# Tuning a minibinder against a Bacillaceae DUF3889 protein

The target is a DUF3889 domain-containing protein from Bacillaceae, possibly a single domain of it: MKLLRTVPFLLLIGIFYWTIGVQAQIPPYAKWGQVAMKETKERYPNADIIDYHHIGRDTGTSTSTEKFKLWLKEDTREFGLLITITFDKQTEEIIDITSGETTRQQYNRV

The starting design is a three-helix minibinder of 71 residues: MSIEEMLSDAINAAIGAHDYLKKNGASKKTFKTLDKILESYIKFFEKYIDKDDALLQDLKVIYRKAKREAQ

Predicted complex (target, then binder):
Amino acid sequence: MKLLRTVPFLLLIGIFYWTIGVQAQIPPYAKWGQVAMKETKERYPNADIIDYHHIGRDTGTSTSTEKFKLWLKEDTREFGLLITITFDKQTEEIIDITSGETTRQQYNRV
Amino acid sequence: MSIEEMLSDAINAAIGAHDYLKKNGASKKTFKTLDKILESYIKFFEKYIDKDDALLQDLKVIYRKAKREAQ
Repeated sequence: MKLLRTVPFLLLIGIFYWTIGVQAQIPPYAKWGQVAMKETKERYPNADIIDYHHIGRDTGTSTSTEKFKLWLKEDTREFGLLITITFDKQTEEIIDITSGETTRQQYNRV
Repeated sequence: MSIEEMLSDAINAAIGAHDYLKKNGASKKTFKTLDKILESYIKFFEKYIDKDDALLQDLKVIYRKAKREAQ
């Protein structure tokens, strides 16, 4: 029964917000963080995502970009990945996703 | 609300909570509480979703990040 599964989950969610703080809000970029992780796995199917950070948002006239950096481990190498997601401000439709690999020094400076 | 929608909401909430705690200089004890809550969510979702599911993997990234902050 869907209700039986939904009730325990809602209780867990409620406890989560209560424990962390009633004033905590989901940041607008959280959904784009999920997009960045999905795109990373598509481009690097053999890599493990070790860490991720939101770098920032840049807002243009009709489009916005969200930038993330991820730290990846692929077999014997570790490296950074910068992901930029460009989307339409009104529809939130993805226009483009670009990525570039970084050294540890480059990763730490952004 | 589907189980996948619940998982997506949990990921967004986890991202928000972690960012809030980090921004406000939360204690190791508070991050340990987040760690335990995320562990409970992962155990719940593993009852209904494949352990290798992409979204469940994303929640685990946040869990490991919170665990590192608790040390």

The site begins with a hydrophobic target helix bearing Phe9 and Phe16, which binder helices 1 and 2 cover. Binder helices 1 and 3 meet another target helix, carrying Tyr29, Gln34, Met37 and Lys41, and helix 3 also reaches the target strand from Ile49 to His53.

All structures and outcomes here are computed predictions, not measurements. Substitutions are always in the binder. Each variant is made from the running best, and its substitutions are dropped unless it is predicted to bind better.

## Gln57 to Asp and Arg68 to Pro

In binder helix 3, Gln57 grazes target Lys41, while Arg68 forms a salt bridge with target Asp51 and a hydrogen bond to the Ile50 backbone. Swapped into the running best, Asp and Pro impair predicted binding. The variant cannot be reliably placed on the target. Proline may distort the helix as well as remove a charge, but Asp57 could share the blame.

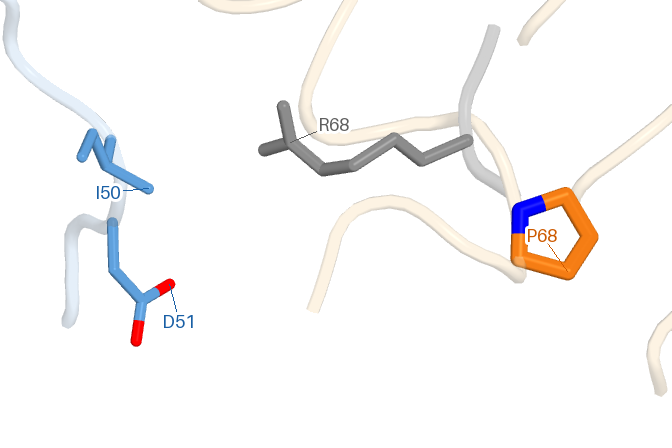
Arg68 to Pro, with the old side chain gray, the new one orange, and target Ile50 and Asp51 blue. The close-ups each come from a single predicted structure, whose polar contacts are dashed; a bond that most other predictions lack is treated as absent in the text.

## Arg68 to Glu

Here only binder Arg68, the partner of target Ile50 and Asp51, changes. Taken alone, the Glu variant is expected to bind less tightly than the running best. No dependable complex emerges. The likely cause is loss of arginine's bonds, perhaps compounded by repulsion from target Asp51.

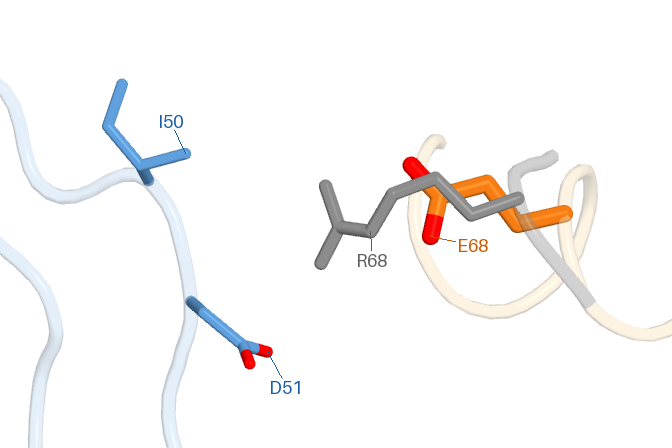
Arg68 to Glu beside target Ile50 and Asp51.

## Ala54 to Glu and Lys65 to Ala

In helix 3, binder Ala54 hydrogen-bonds through its backbone to target Lys41. Binder Lys65 pairs with target Asp51 and hydrogen-bonds to His53 and the Tyr52 backbone. Modelled binding after both substitutions is on par with that of the running best, which stays.

Glu54 keeps the backbone bond, whereas Ala65 only brushes target Asp51. Lysine's bonds may be dispensable, or offset by new packing elsewhere, such as binder Ile62 against target Met37.

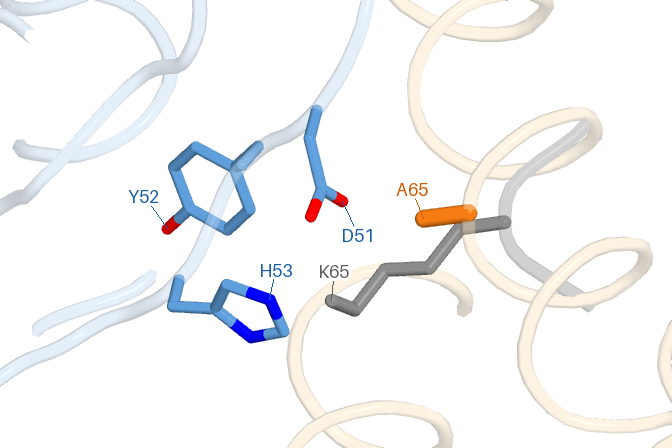
Lys65 to Ala beside target Asp51, Tyr52 and His53.

## Met1 to Phe and Ala10 to Thr

Binder Met1, in the terminal loop, has no lasting target contact, and Ala10 in helix 1 just reaches target Phe9. Against the running best, the predicted advantage goes to the variant, and both substitutions are carried forward.

Neither new side chain gains a contact. Binder Val61, Ile62 and Lys65 now settle against target Tyr52, while binder Phe45 leaves target Phe9. The benefit may therefore be indirect, and cannot be assigned to either substitution.

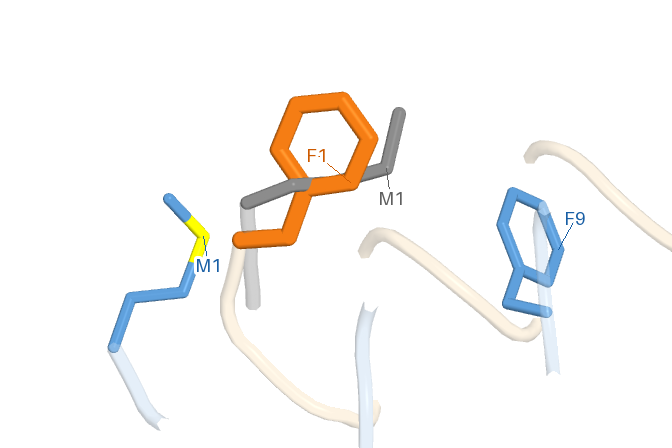
Binder Met1 to Phe, with the target's own Met1 and Phe9.

## Ala17 to Arg and Val61 to Ile

Binder Ala17 in helix 1 rests on target Phe16, and Val61 in helix 3 on target Ile49 and Tyr52. Introduced together, Arg and Ile are a setback for computed binding. The binder's placement becomes uncertain. A long, charged side chain may suit the hydrophobic helix poorly, though the two effects are not separated.

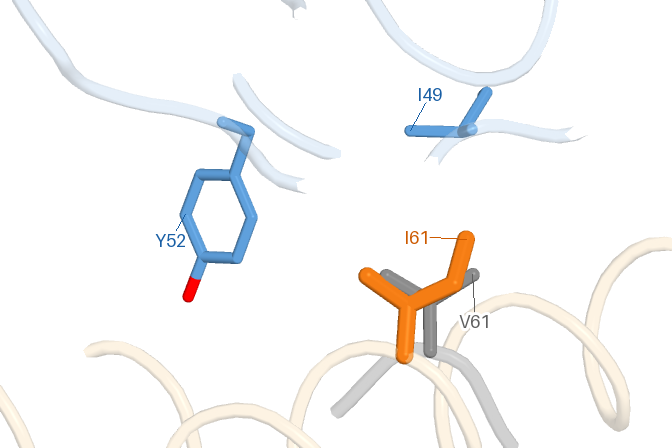
Val61 to Ile beside target Ile49 and Tyr52.

## Phe1 to Tyr and Arg68 to Asn

Binder Phe1 has no regular partner, while Arg68 still holds target Ile50 and Asp51. Swapped in, Tyr and Asn weaken predicted binding. No trustworthy contacts can be read. Asparagine is short and neutral, so loss of the salt bridge is a plausible cause, as with Pro and Glu here.

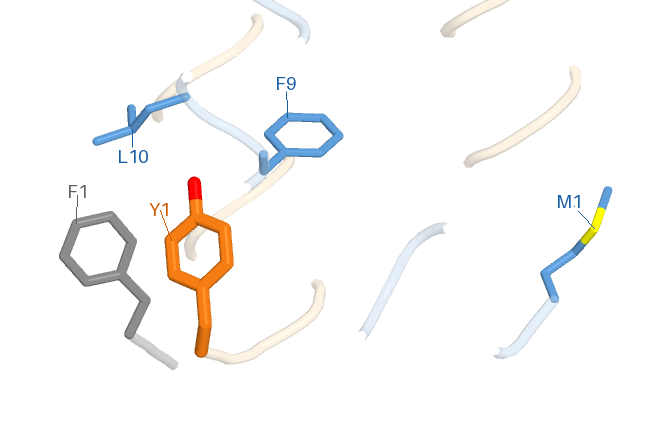
Phe1 to Tyr, with target Met1, Phe9 and Leu10.

## Asp19 to Lys and Tyr41 to Glu

Binder Asp19 in helix 1 hydrogen-bonds to target Tyr29. Tyr41, in binder helix 2, lies against target Phe9 and Leu12 and bonds to the latter's backbone. This variant is expected to bind far less tightly than the running best. Its position is unresolved. Reversing one charge and placing another against a hydrophobic surface could both be costly.

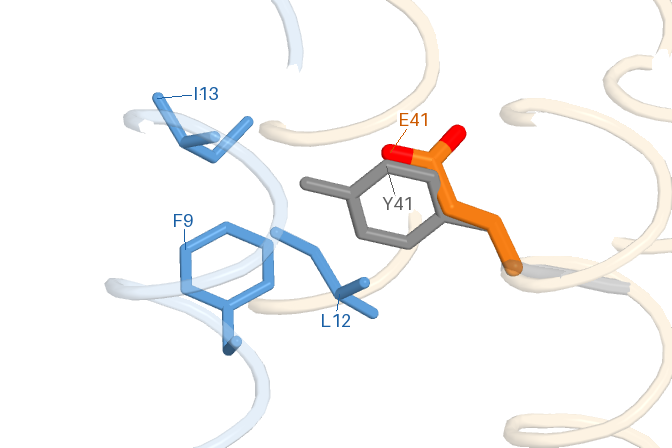
Tyr41 to Glu, overlaid on the earlier pose, with target Phe9, Leu12 and Ile13.

## Tyr20 to Ser and Val61 to Ile

Binder Tyr20 in helix 1 has no persistent contact at this stage, and Val61 touches target Ile49 and Tyr52. Predicted binding after these substitutions is far better, making this variant the running best.

The binder shifts: Ser20 meets target Val22, Ile61 stays on target Ile49, and binder Tyr41 releases target Leu12. A smaller residue at 20 may let helix 1 approach the target loop. Ile61 also appeared in the weaker Arg17 variant, so its own contribution remains unclear.

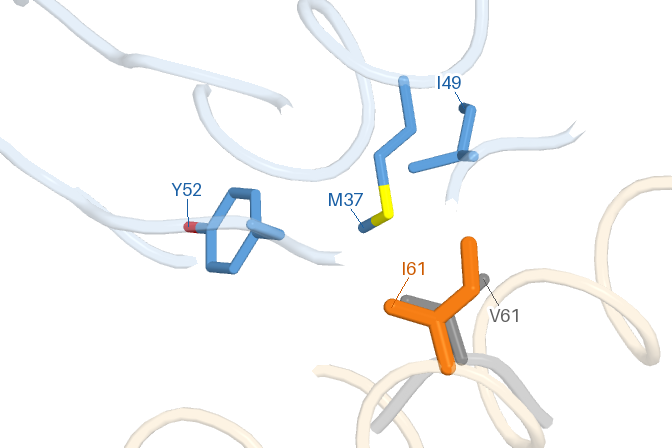
Val61 to Ile beside target Met37, Ile49 and Tyr52.

## Asp19 to Glu and Leu34 to Phe

Binder Asp19 touches and hydrogen-bonds to target Tyr29, while Leu34 in helix 2 covers target Phe16. In the computed comparison, a large advantage goes to the running best.

Glu19 keeps the contact without the bond, and Phe34 finds no stable partner. The binder moves, breaking hydrogen bonds from its Ser8 and Asn12 to target Gln34. Both replacements preserve chemistry but add size, which suggests a snug fit.

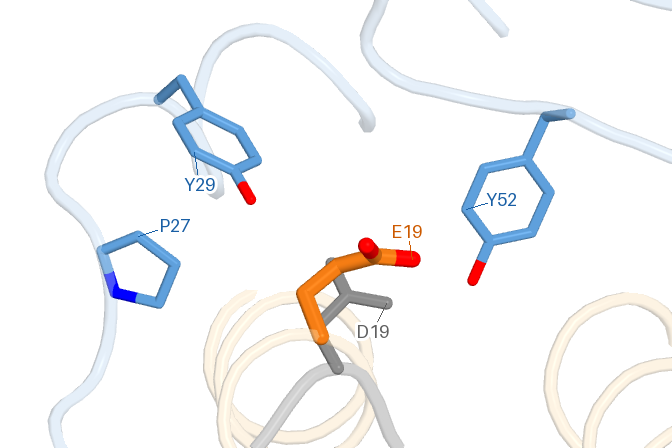
Asp19 to Glu beside target Pro27, Tyr29 and Tyr52.

## Ile37 to Val and Phe45 to Leu

In binder helix 2, Ile37 leans on target Phe16, and Phe45 currently lacks a firm contact. Introducing Val and Leu is a large setback for modelled binding. No clear arrangement results. Trimming these side chains may loosen the cover over target Phe16 or the binder's own core.

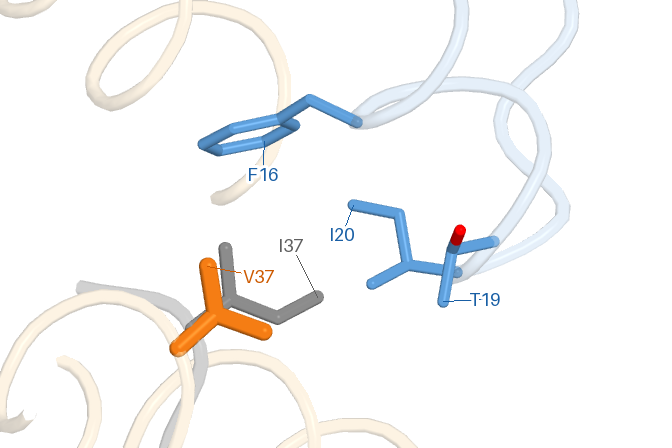
Ile37 to Val, overlaid on the earlier pose, with target Phe16, Thr19 and Ile20.

## Ala13 to Val and Leu21 to Phe

In binder helix 1, Ala13 hydrogen-bonds through its backbone to target Tyr17, and Leu21 contacts target Val22. Swapped into the running best, Val and Phe sharply impair predicted binding.

Val13 touches target Ile26 but loses the hydrogen bond, Phe21 disengages, and binder Arg68 lets go of the target Ile50 backbone. Extra bulk at either position may prevent a close approach.

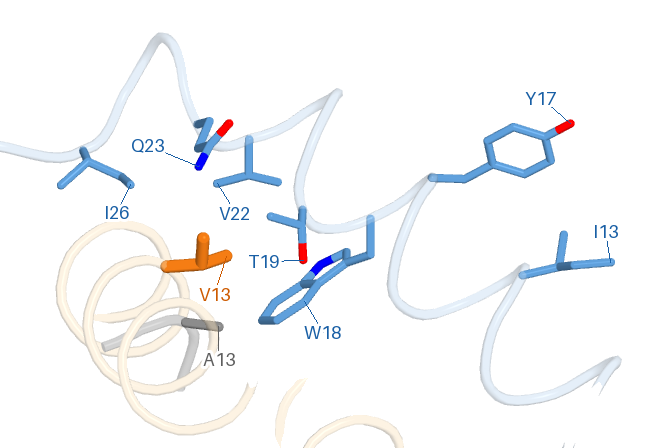
Ala13 to Val amid target residues including Ile13, Tyr17, Val22 and Ile26.

## Ser8 to Lys and Ala13 to Ser

Binder Ser8 in helix 1 hydrogen-bonds to target Gln34 through both backbone and side chain, and Ala13 bonds to target Tyr17. The variant is predicted to bind far less tightly. Its contacts are too uncertain to interpret. Lysine probably cannot reproduce serine's short-range bond, and a hydroxyl at 13 may also fit badly.

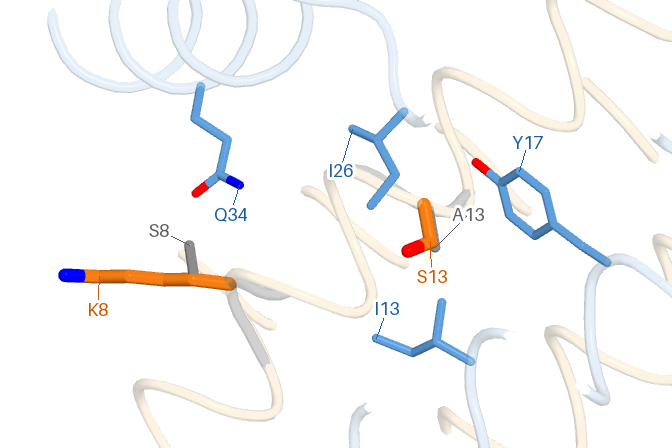
Ala13 to Ser and Ser8 to Lys, overlaid on the earlier pose, with target Ile13, Tyr17, Ile26 and Gln34.

## Thr30 to Ala

Binder Thr30 in helix 2 only skims target Ile20. Computed binding after the substitution is far worse than that of the running best. Ala30 has no consistent contact, the binder shifts, and its Arg68 loses the bond to target Ile50. The local contacts do not explain so large an effect.

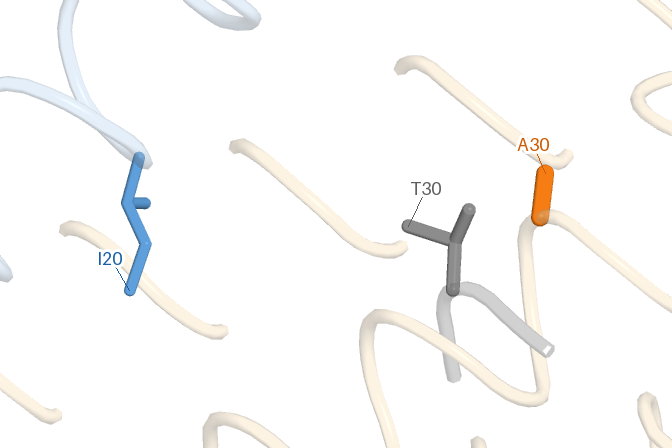
Thr30 to Ala beside target Ile20.

## Ala13 to Lys

Binder Ala13, whose backbone bonds to target Tyr17, now changes alone. Lysine versus alanine gives a large predicted advantage to the running best. Lys13 reaches target Phe16 and Ile26, yet the hydrogen bond disappears. Together with the Val and Ser variants, this suggests room for little more than a methyl group.

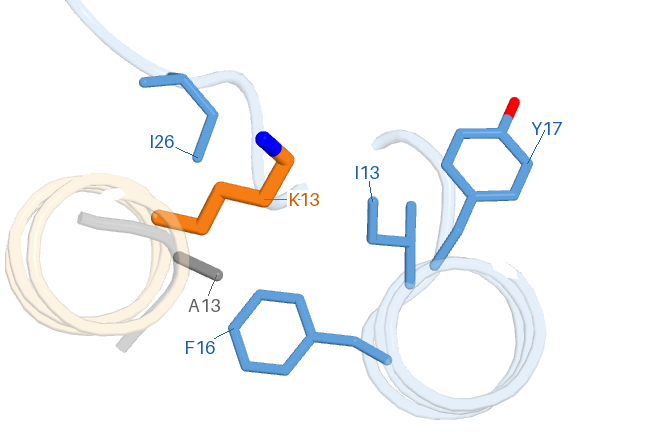
Ala13 to Lys beside target Ile13, Phe16, Tyr17 and Ile26.

## Ile11 to Leu and Ile15 to Val

In binder helix 1, Ile11 sits against target Gln34, and Ile15 against target Ala30 and Tyr52. Introduced together, Leu and Val are a major setback for predicted binding. The binder finds no convincing placement. Both residues remain hydrophobic, so exact shape probably matters in at least one of these positions.

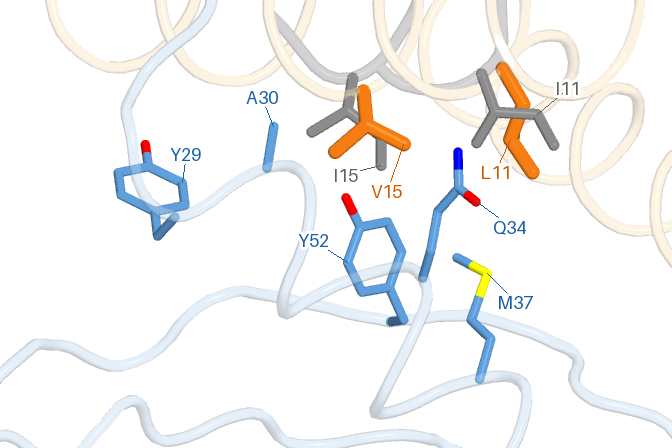
Ile15 to Val and Ile11 to Leu, with target Tyr29, Ala30, Gln34, Met37 and Tyr52.

## Ala17 to Ile and Ser20 to Met

Binder Ala17 lightly touches target Phe16, Tyr17 and Val22, and binder Ser20 rests on that same valine. Swapping in Ile and Met greatly reduces modelled binding.

Ile17 loses contact, Met20 merely grazes target Gln25, and the displaced binder pulls its Asn12 from target Ile26 and Gln34. As the Arg17 and Tyr20 designs also suggest, this face seems to need small residues.

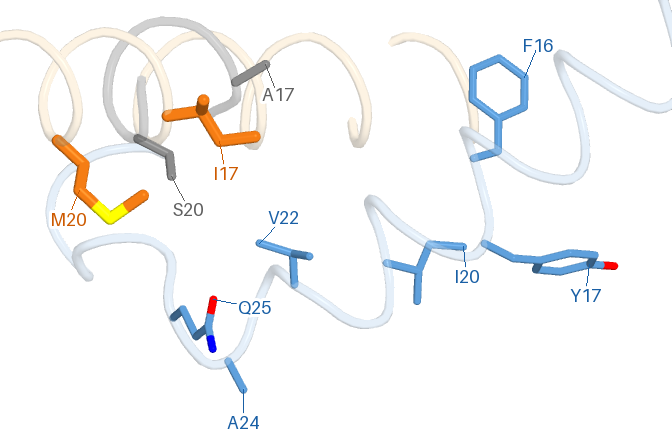
Ala17 to Ile and Ser20 to Met, with target residues including Phe16, Tyr17, Val22 and Gln25.

## Phe1 to Ile and Arg64 to Leu

Binder Phe1 brushes target Leu10, and Arg64 in helix 3 brushes target Ile49. This variant is expected to bind far less tightly than the running best. It yields no reliable complex, and such faint original contacts leave the loss unexplained.

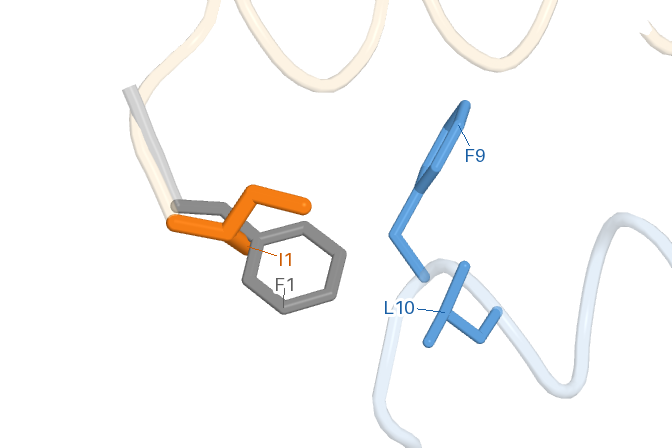
Phe1 to Ile, overlaid on the earlier pose, with target Phe9 and Leu10.

## Gln57 to Ile

Binder Gln57 in helix 3 makes only glancing contact with target Lys41. Predicted binding after the substitution is far better, and the variant becomes the running best.

Ile57 nestles against target Met37. Binder Phe1 gains target Thr6, and binder Ile15 gains target Pro27 and Tyr29, while target Lys41 loses its bonds to binder Ala54 and Asp58. Covering methionine with a hydrophobic side chain, along with the other new packing, apparently outweighs those polar interactions.

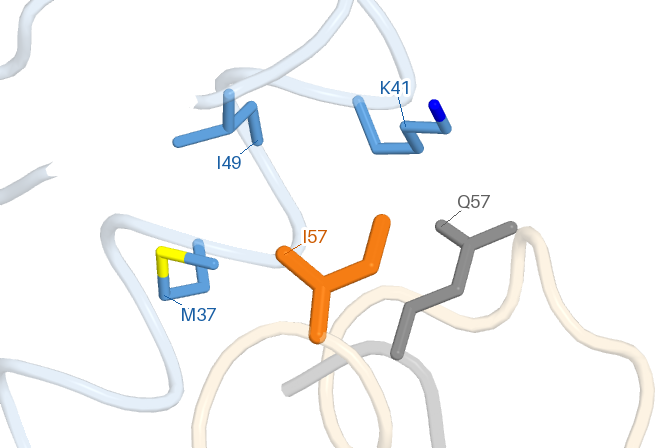
Gln57 to Ile beside target Met37, Lys41 and Ile49.

## Asn12 to Ser

Binder Asn12 in helix 1 contacts target Ile26 and hydrogen-bonds to target Gln34. Introduced into this binder, Ser is a large setback for computed binding. The resulting complex is poorly defined. Serine may be too short to serve both partners.

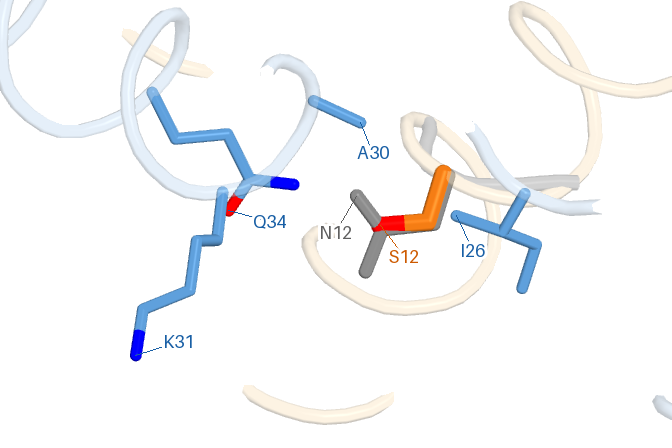
Asn12 to Ser, overlaid on the earlier pose, with target Ile26, Ala30, Lys31 and Gln34.

## The final design

The overall best is the Gln57 to Ile variant: FSIEEMLSDTINAAIGAHDSLKKNGASKKTFKTLDKILESYIKFFEKYIDKDDALLIDLKIIYRKAKREAQ

It also carries Met1 to Phe, Ala10 to Thr, Tyr20 to Ser and Val61 to Ile, and is predicted to bind far better than the start, with a confidently modelled interface.

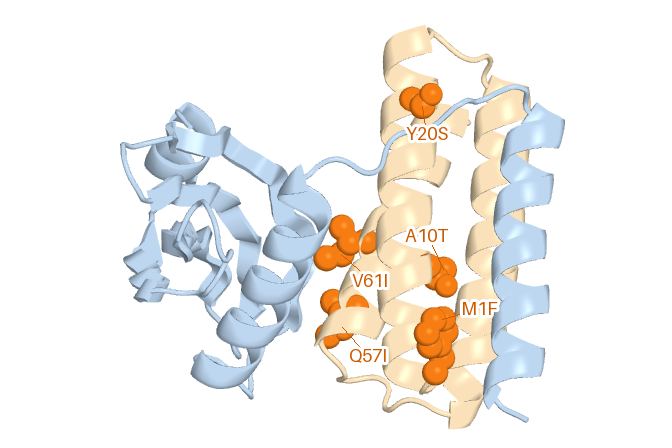
The final complex, with the target pale blue, the binder pale orange and the substituted side chains as orange spheres.

## What this target wants from a binder

The predictions favor a closely fitted helix 1. Binder Ser8 and Asn12 hydrogen-bond to target Gln34, and binder Asp19 to target Tyr29, with isoleucines at 11 and 15 packing alongside. Small residues at binder positions 13, 17 and 20 suit the surface around target Tyr17 and Val22.

On helix 2, they favor hydrophobic cover: binder Leu34 and Ile37 over target Phe16, and binder Tyr41 and Phe45 over target Phe9. On helix 3, they favor hydrophobic side chains at 57 and 61 against target Met37, and positive charge near target Asp51. Binder Arg68 mattered early, although Arg64 and Lys65 supply the bonds to target Ile50 and Asp51 in the final model.

The predictions disfavor bulk at the small positions, charge against the hydrophobic helix, and proline or acid at binder position 68. Even conservative substitutions in helices 1 and 2 deserve caution, though most were tried in pairs and their individual costs are unknown.